Designing a minibinder against a ricin B lectin domain-containing protein

The site on this ricin B lectin domain-containing protein from Kibdelosporangium phytohabitans posed a mixed chemical problem. Aromatic rings and a proline lay among arginines, aspartates and asparagines, so a binder had to cover nonpolar patches without stranding the polar groups beside them.

Target sequence: MAISQVFTSDPNPGGFAEWNHDTNFFKVCDRQNDGYSAEGWVYDVDTGEDIAHLVDPSHGDGCSGTAVPQGNGHRLNLRVCLLRGGNRNFTGARDIGRG

Starting helical minibinder: QRLLSAAEIFDRLRGMSDEEMVRFLREQVREWLRNVYPRLSEEEQERAENYREGLIRLVESGIGESDLSPSERRLQRLMARATREAFAEYEAEQ

Backbone model:
């Protein structure tokens, strides 16, 4: 599949992150309008470094996204959490294969 | 019990011990497994299994630990435990 997703770990997940393998586009989305934001990272497993970081504000029903061309062909891990008052809760993560 | 939002869950966790937190979170995951999981497509069920595996791997690998406070790491570990236990209980009941 061209899209890989990871959800936050709360039982009824409030947020997600995704990677488009065709375009190297990283996106973070908040699914709930309850005072949380969604925060996400792309981790490059081959280099051991985070290569992208986004926050999607809680007030909208859109997502925040950016192209991350340096992830192309690298083994990647996505992380996402819900962010409220500076606290990062319910982190989820997924190895998504090569960018 | 009905499924709670992330905000409702977090507010309920205030003041709980580790044991209380795991028990409460496990019940929430079990409620999801009873009322949502069986109605998912096979592909959606596979994604749910992948979330469980990913959370366990995150805890084991230490990826992103420098971004989290001790209390945030605690919740991550307890959520992972609750999720693993709830899935194991569900599978045993099938």
């Amino acid at each position: 599949m061209a899209i890989s997703q990871v959800f936050t770990s709360d039982p009824n997940p409030g947020g997600f992150a995704e990677w488009n393998h065709d375009t190297n586009f990283f996106k973070v989305c908040d699914r709930q309008n309850d005072g949380y934001s969604a925060e996400g990272w792309v981790y490059d497993v081959d280099t051991g470094e985070d290569i992208a970081h986004l926050v999607d504000p809680s007030h909208g029903d859109g997502c925040s996204g950016t192209a991350v061309p340096q992830g192309n062909g690298h083994r990647l891990n996505l992380r996402v959490c819900l962010l409220r008052g500076g606290n990062r809760n319910f982190t989820g993560a997924r190895d998504i294969g090569r960018g | 019990q009905r499924l709670l939002s992330a905000a409702e869950i977090f507010d309920r966790l205030r003041g709980m011990s580790d044991e209380e937190m795991v028990r409460f979170l496990r019940e929430q995951v079990r409620e999801w497994l009873r009322n949502v999981y069986p109605r998912l497509s096979e592909e959606e069920q596979e994604r749910a299994e992948n979330y469980r595996e990913g959370l366990i791997r995150l805890v084991e690998s230490g990826i992103g630990e420098s971004d989290l406070s001790p209390s945030e790491r605690r919740l991550q570990r307890l959520m992972a435990r609750a999720t693993r236990e709830a899935f194991a209980e569900y599978e045993a009941e099938q």

Every structure and every verdict on binding here came from computation, not experiment. Each mutant was built on and compared with the reference, meaning the best design up to that point.

1. L58→I/I63→T/E72→P was predicted to bind worse. Binder L58 in helix 3 had rested on target R79, T91 and A93, and loop residue I63 on target Y43 and R79, while E72 in helix 4 had hydrogen-bonded to the target R88 backbone. The mutant could not be placed reliably, perhaps because threonine offered less nonpolar surface and proline strained the helix.

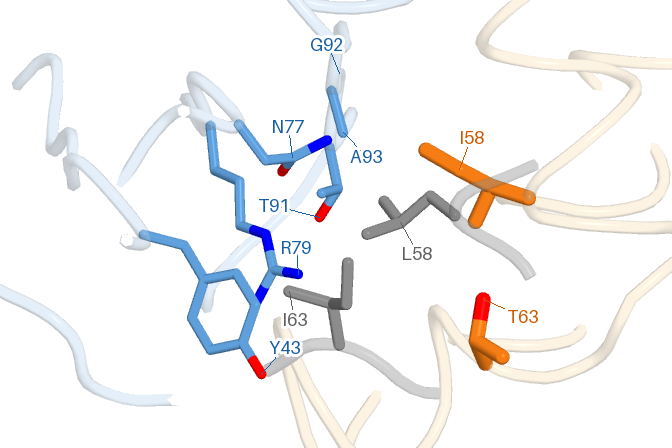
L58→I/I63→T near target Y43, R79 and A93, with old side chains gray, new ones orange and target residues blue. These views use one predicted model apiece and draw its polar contacts as dashes; the discussion ignores those that don't recur across predictions.

2. W32→L/Y51→L/E72→T was far less likely to bind, by the model. Binder W32 in helix 2 had covered target P11, Y51 in helix 3 had grazed target F7, and E72 had met target N87 and R88. All three side chains shrank, but without a dependable complex the loss could not be traced.

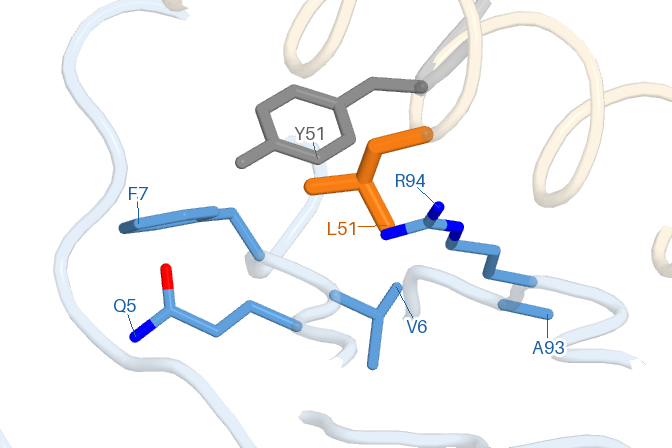
Y51→L, overlaid on the reference pose, near target Q5, F7 and R94.

3. A6→E/E72→A was computed to be strongly unfavorable, and no clear binding mode emerged. Binder A6 in helix 1 had nestled against target D10, Y36 and F90. Glutamate there may have been repelled by the aspartate, while alanine at 72 could not supply a side-chain hydrogen bond.

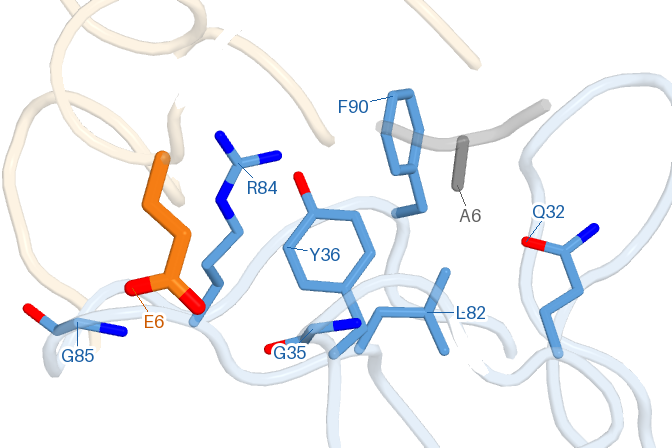
A6→E, overlaid on the reference pose, near target Q32, Y36 and F90.

4. I63→T/E72→W was expected to reduce affinity sharply. The binder's placement became uncertain. Threonine plausibly covered target Y43 less well than isoleucine, and a bulky indole may have fitted poorly where glutamate had met the target R88 backbone.

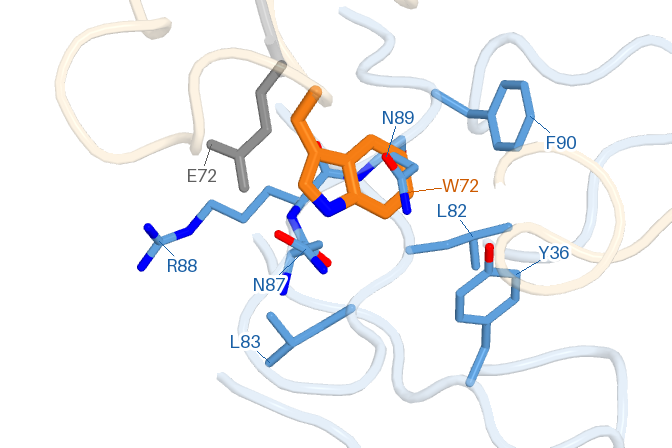
E72→W, overlaid on the reference pose, near target N87, R88 and N89.

5. F10→L/M79→F made binding less likely, by the model. Binder F10 in helix 1 had leaned on target N89, and M79 in helix 4 on target S9, P11 and F90. A rigid ring might have suited that patch less than flexible methionine, though no trustworthy pose was available to show it.

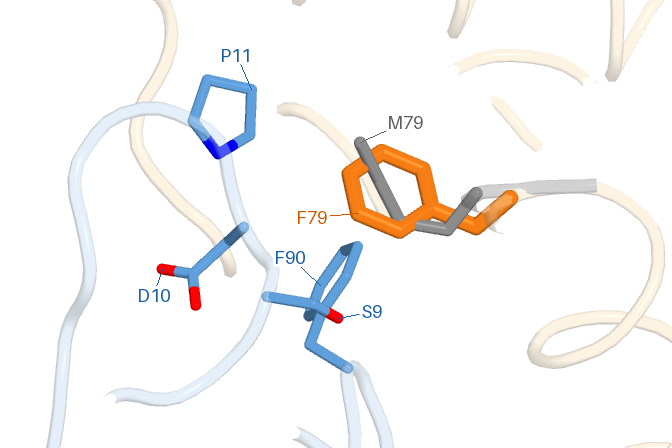
M79→F near target S9, P11 and F90.

6. I9→V/N50→E was predicted to bind better, and the mutant became the reference. In helix 3, binder N50 had only brushed target R94, whereas E50 formed a salt bridge with it. In helix 1, I9 had lain against target P11 and F90, but V9 scarcely reached the latter. The binder A6 backbone also gained hydrogen bonds to target Q32 and D34. Charge pairing was a plausible source of the gain, although neither mutation was tested alone.

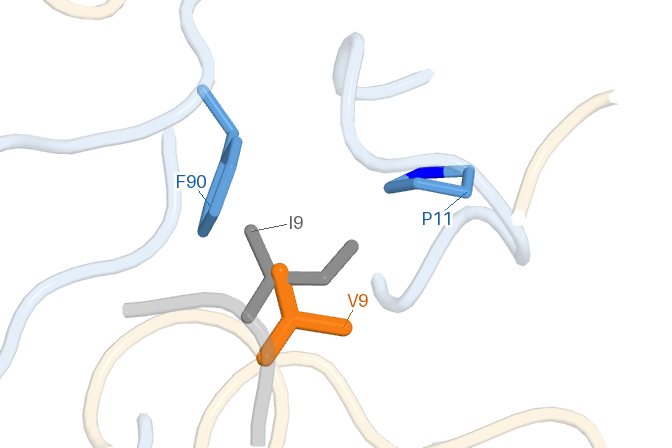
I9→V near target P11 and F90.

7. L3→N/S5→Y was computed to be unfavorable. In the binder's opening loop, L3 had touched target N12 and S5 had hydrogen-bonded to target D34. The mutant docked differently, with N3 at target D50 and H53 and Y5 on target R88. These contacts apparently did not repay the loss of the old arrangement.

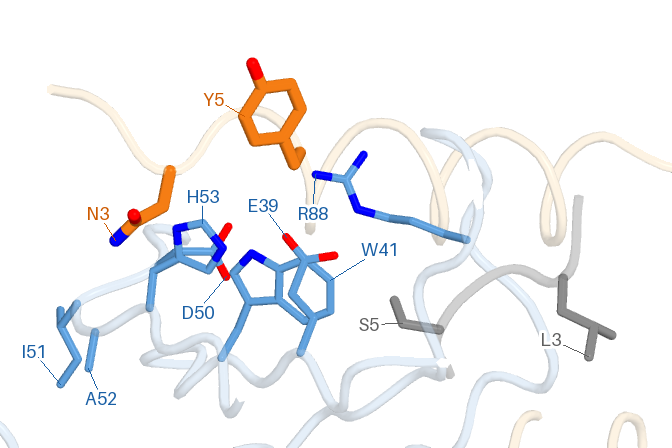
L3→N/S5→Y near target D50, H53 and R88, with the reference overlaid on the mutant's pose.

8. R52→M/G64→A was predicted to bind far worse and gave no credible complex. Binder R52 in helix 3 had lacked a steady partner, and loop residue G64 had only skimmed target R79, so the contacts did not explain the drop. The loop may have needed glycine's backbone freedom.

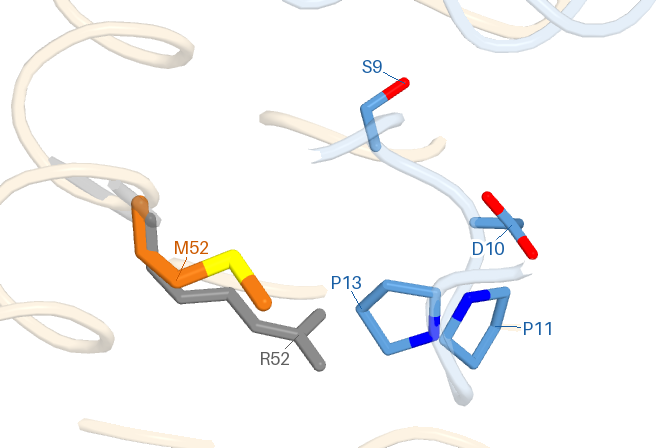
R52→M, overlaid on the reference pose, near target S9, D10 and P11.

9. F10→M/R52→A/E72→D was expected to reduce affinity. Binder M10 reached target F90 as well as N89, A52 stayed clear of the target, and D72 kept the bond to the target R88 backbone while adding one to target N89. Those contacts looked sound, but binder D11 lost its salt bridge with target R84, a possible cost.

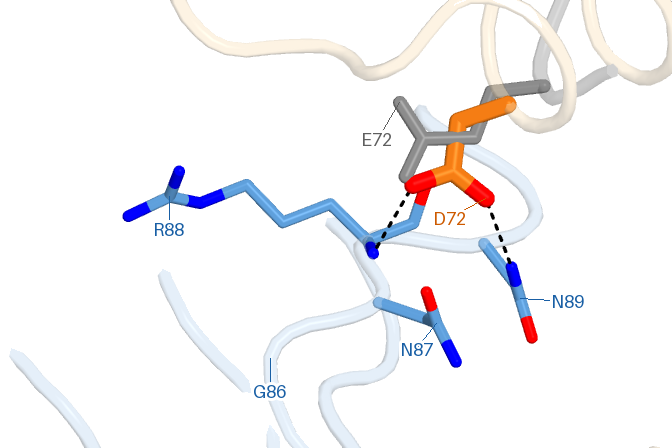
E72→D near target N87, R88 and N89.

10. With E50→N/M79→K, binding was much less likely, by the model, and the pose was unresolved. Reverting binder position 50 removed the charge that had paired with target R94. Lysine at 79 introduced a charge where methionine had met nonpolar target P11 and F90, probably a costly place to shed water.

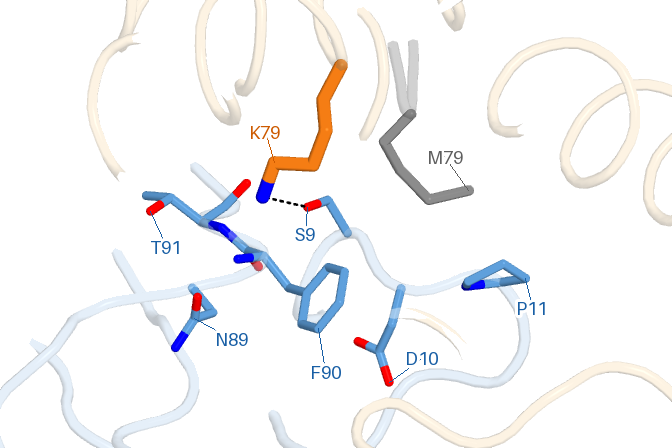
M79→K near target S9, P11 and F90.

11. A6→P/E72→L was computed to be highly unfavorable, with no reliable docking. The binder A6 backbone had bonded to target Q32 and D34, and E72 to the target R88 backbone. Because proline lacks an amide hydrogen and leucine a polar tip, both attachments may have suffered.

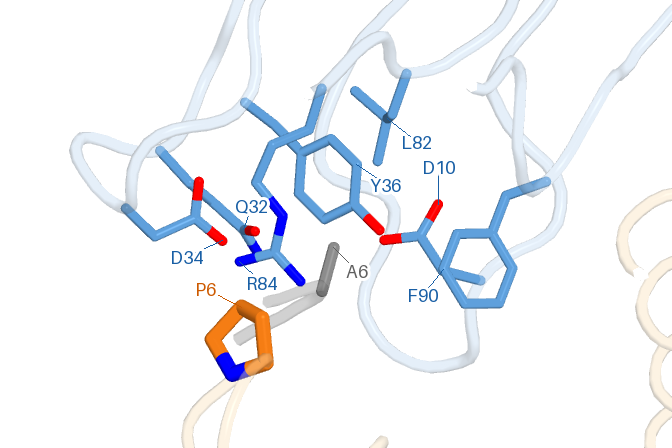
A6→P, overlaid on the reference pose, near target Q32, D34 and Y36.

12. W32→S/E43→F was predicted to bind worse. Binder W32 had rested on target N12, whereas S32 hydrogen-bonded to the target P11 backbone. Position 43 in helix 3 had no lasting contact either way. Hydrogen bonds from binder A6 to target D34 and binder Y51 to target Q5 disappeared, suggesting a wider disturbance.

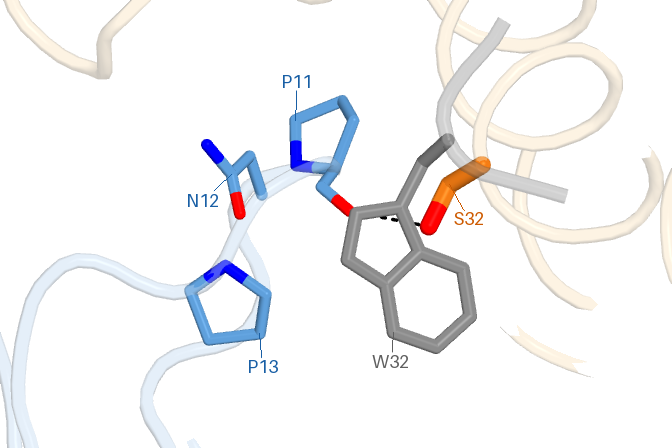
W32→S near target P11, N12 and P13.

13. A6→F/Y51→H left predicted binding about unchanged, and the reference stood. Binder F6 kept target Y36 and F90 and spread onto L82, R84 and N89. Binder Y51 had spanned target Q5, V6, F7 and R94, of which H51 kept only F7, and binder D67 lost its salt bridge with target R79. Gains and losses may have cancelled.

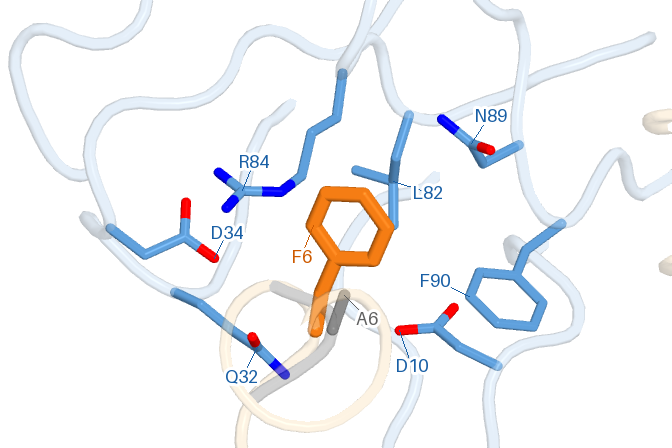
A6→F near target L82, R84, N89 and F90.

14. F10→H/R52→N was less likely to bind, by the model. Binder H10 traded phenylalanine's packing on target N89 for hydrogen bonds to target R84 and N89, while position 52 remained unengaged. Binder Y51 slid from target Q5 and V6 toward T8 and S9. The new bonds perhaps did not compensate for a smaller, more polar ring.

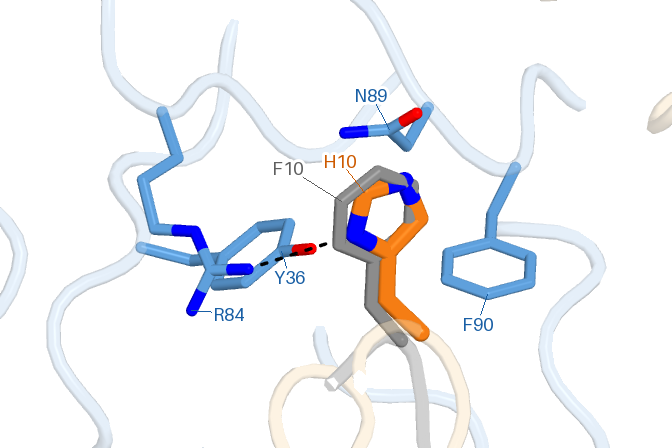
F10→H near target R84, N89 and F90.

15. For V29→F/E72→W, a steep reduction in affinity was expected, and no convincing pose formed. Binder V29 in helix 2 had sat against target P11, and E72 against target R88. Either enlargement could have crowded the interface, though tryptophan at 72 had also accompanied the large loss in mutant 4.

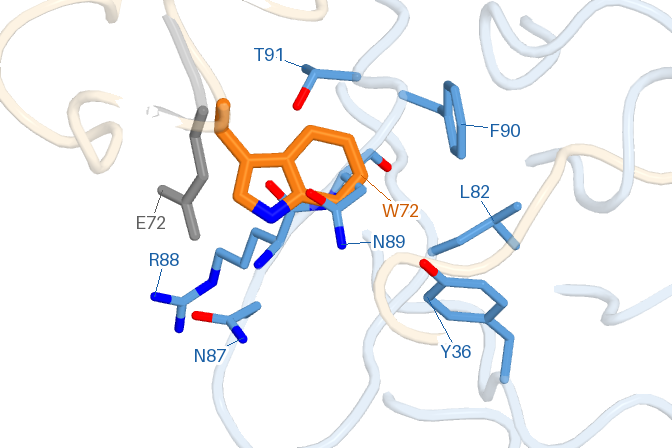
E72→W, overlaid on the reference pose, near target R88, N89 and F90.

16. A7→D/Y51→F/R52→A was predicted to bind much worse. Binder A7 in helix 1 had lain on target D34 and Y36, and Y51 had bonded to the target Q5 backbone. The binder moved, pairing D7 with target R79 and setting F51 on target P11, with A52 free. Repulsion from target D34 and the missing tyrosine hydroxyl could each have disfavored the old pose.

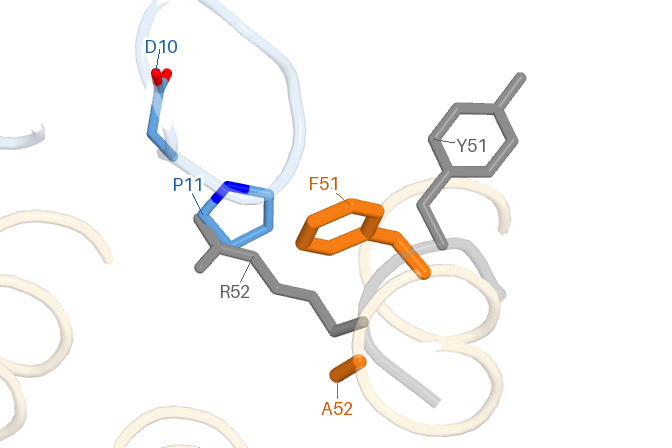
Y51→F/R52→A near target D10 and P11, with the reference overlaid on the mutant's pose.

17. F10→Y/W32→Y was expected to enhance affinity, and both mutations passed into the reference. Binder Y10 kept target N89 and added F90, while Y32 held target N12 as tryptophan had. Binder V9 reached target P11, and binder Y51 exchanged its bond to the target Q5 backbone for one to target S9. Retaining large rings may have allowed a closer fit, even though binder E72 lost its bond to target R88.

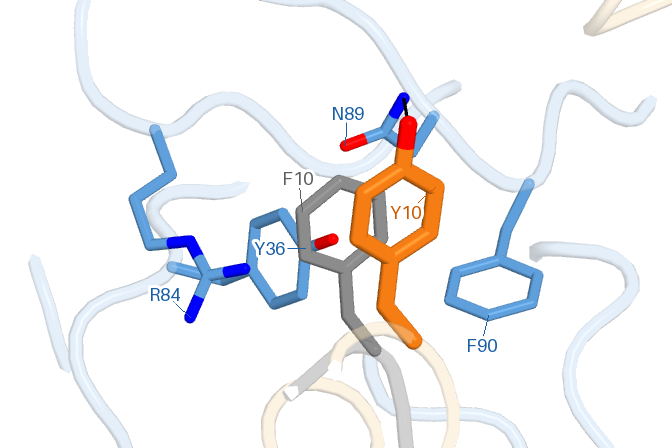
F10→Y near target Y36, N89 and F90.

18. Y51→Q/R52→A/S66→P was computed to be favorable and became the reference. Binder Y51 had bonded to the target backbone at T8 and S9, whereas Q51 bonded to that of target F7 and lay against target V6 and F7. Loop residue P66 met target W41, where serine had made no steady contact, and A52 gave up a faint touch on target P11. An amide suits an exposed strand backbone and proline stacks well on tryptophan, so either may have helped.

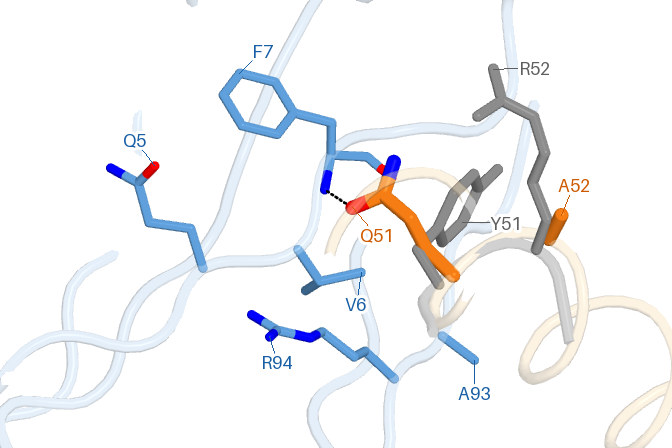
Y51→Q/R52→A near target V6, F7 and R94, with the previous reference overlaid on the mutant's pose.

Mutant 18 was the best design overall. It carried I9→V/F10→Y/W32→Y/N50→E/Y51→Q/R52→A/S66→P and was predicted to bind far better than the start, with a confidently modelled interface.

Final sequence: QRLLSAAEVYDRLRGMSDEEMVRFLREQVREYLRNVYPRLSEEEQERAEEQAEGLIRLVESGIGEPDLSPSERRLQRLMARATREAFAEYEAEQ

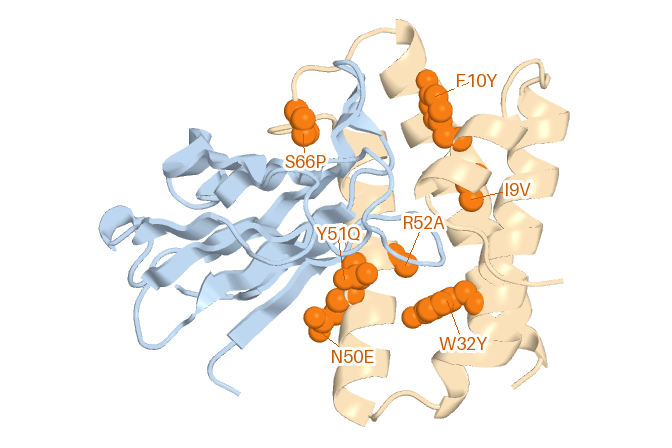
The final complex, with the target pale blue, the binder pale orange and side chains that differ from the start as orange spheres.

The predictions favored nonpolar cover for target F90, supplied by binder A6, V9 and L75, with methionine nearby at 79 and tyrosines at 10 and 32. Around that patch they favored complementary charges, pairing binder D11 with target R84, binder E50 with target R94 and binder R57 with target D95. The preferred design also had a side chain at 51 able to hydrogen-bond to the target backbone, and a loop whose I63, G64 and P66 met target Y43, R79 and W41. Glutamate was the safest choice at binder 72, beside target R88, since every mutant replacing it was predicted to bind worse. Mutations always came in groups, so individual preferences remained inferences, but the predictions argued against acids at binder 6 or 7, proline at 6, lysine or phenylalanine at 79, smaller nonaromatic residues at 10 or 32, and replacing I63 or G64.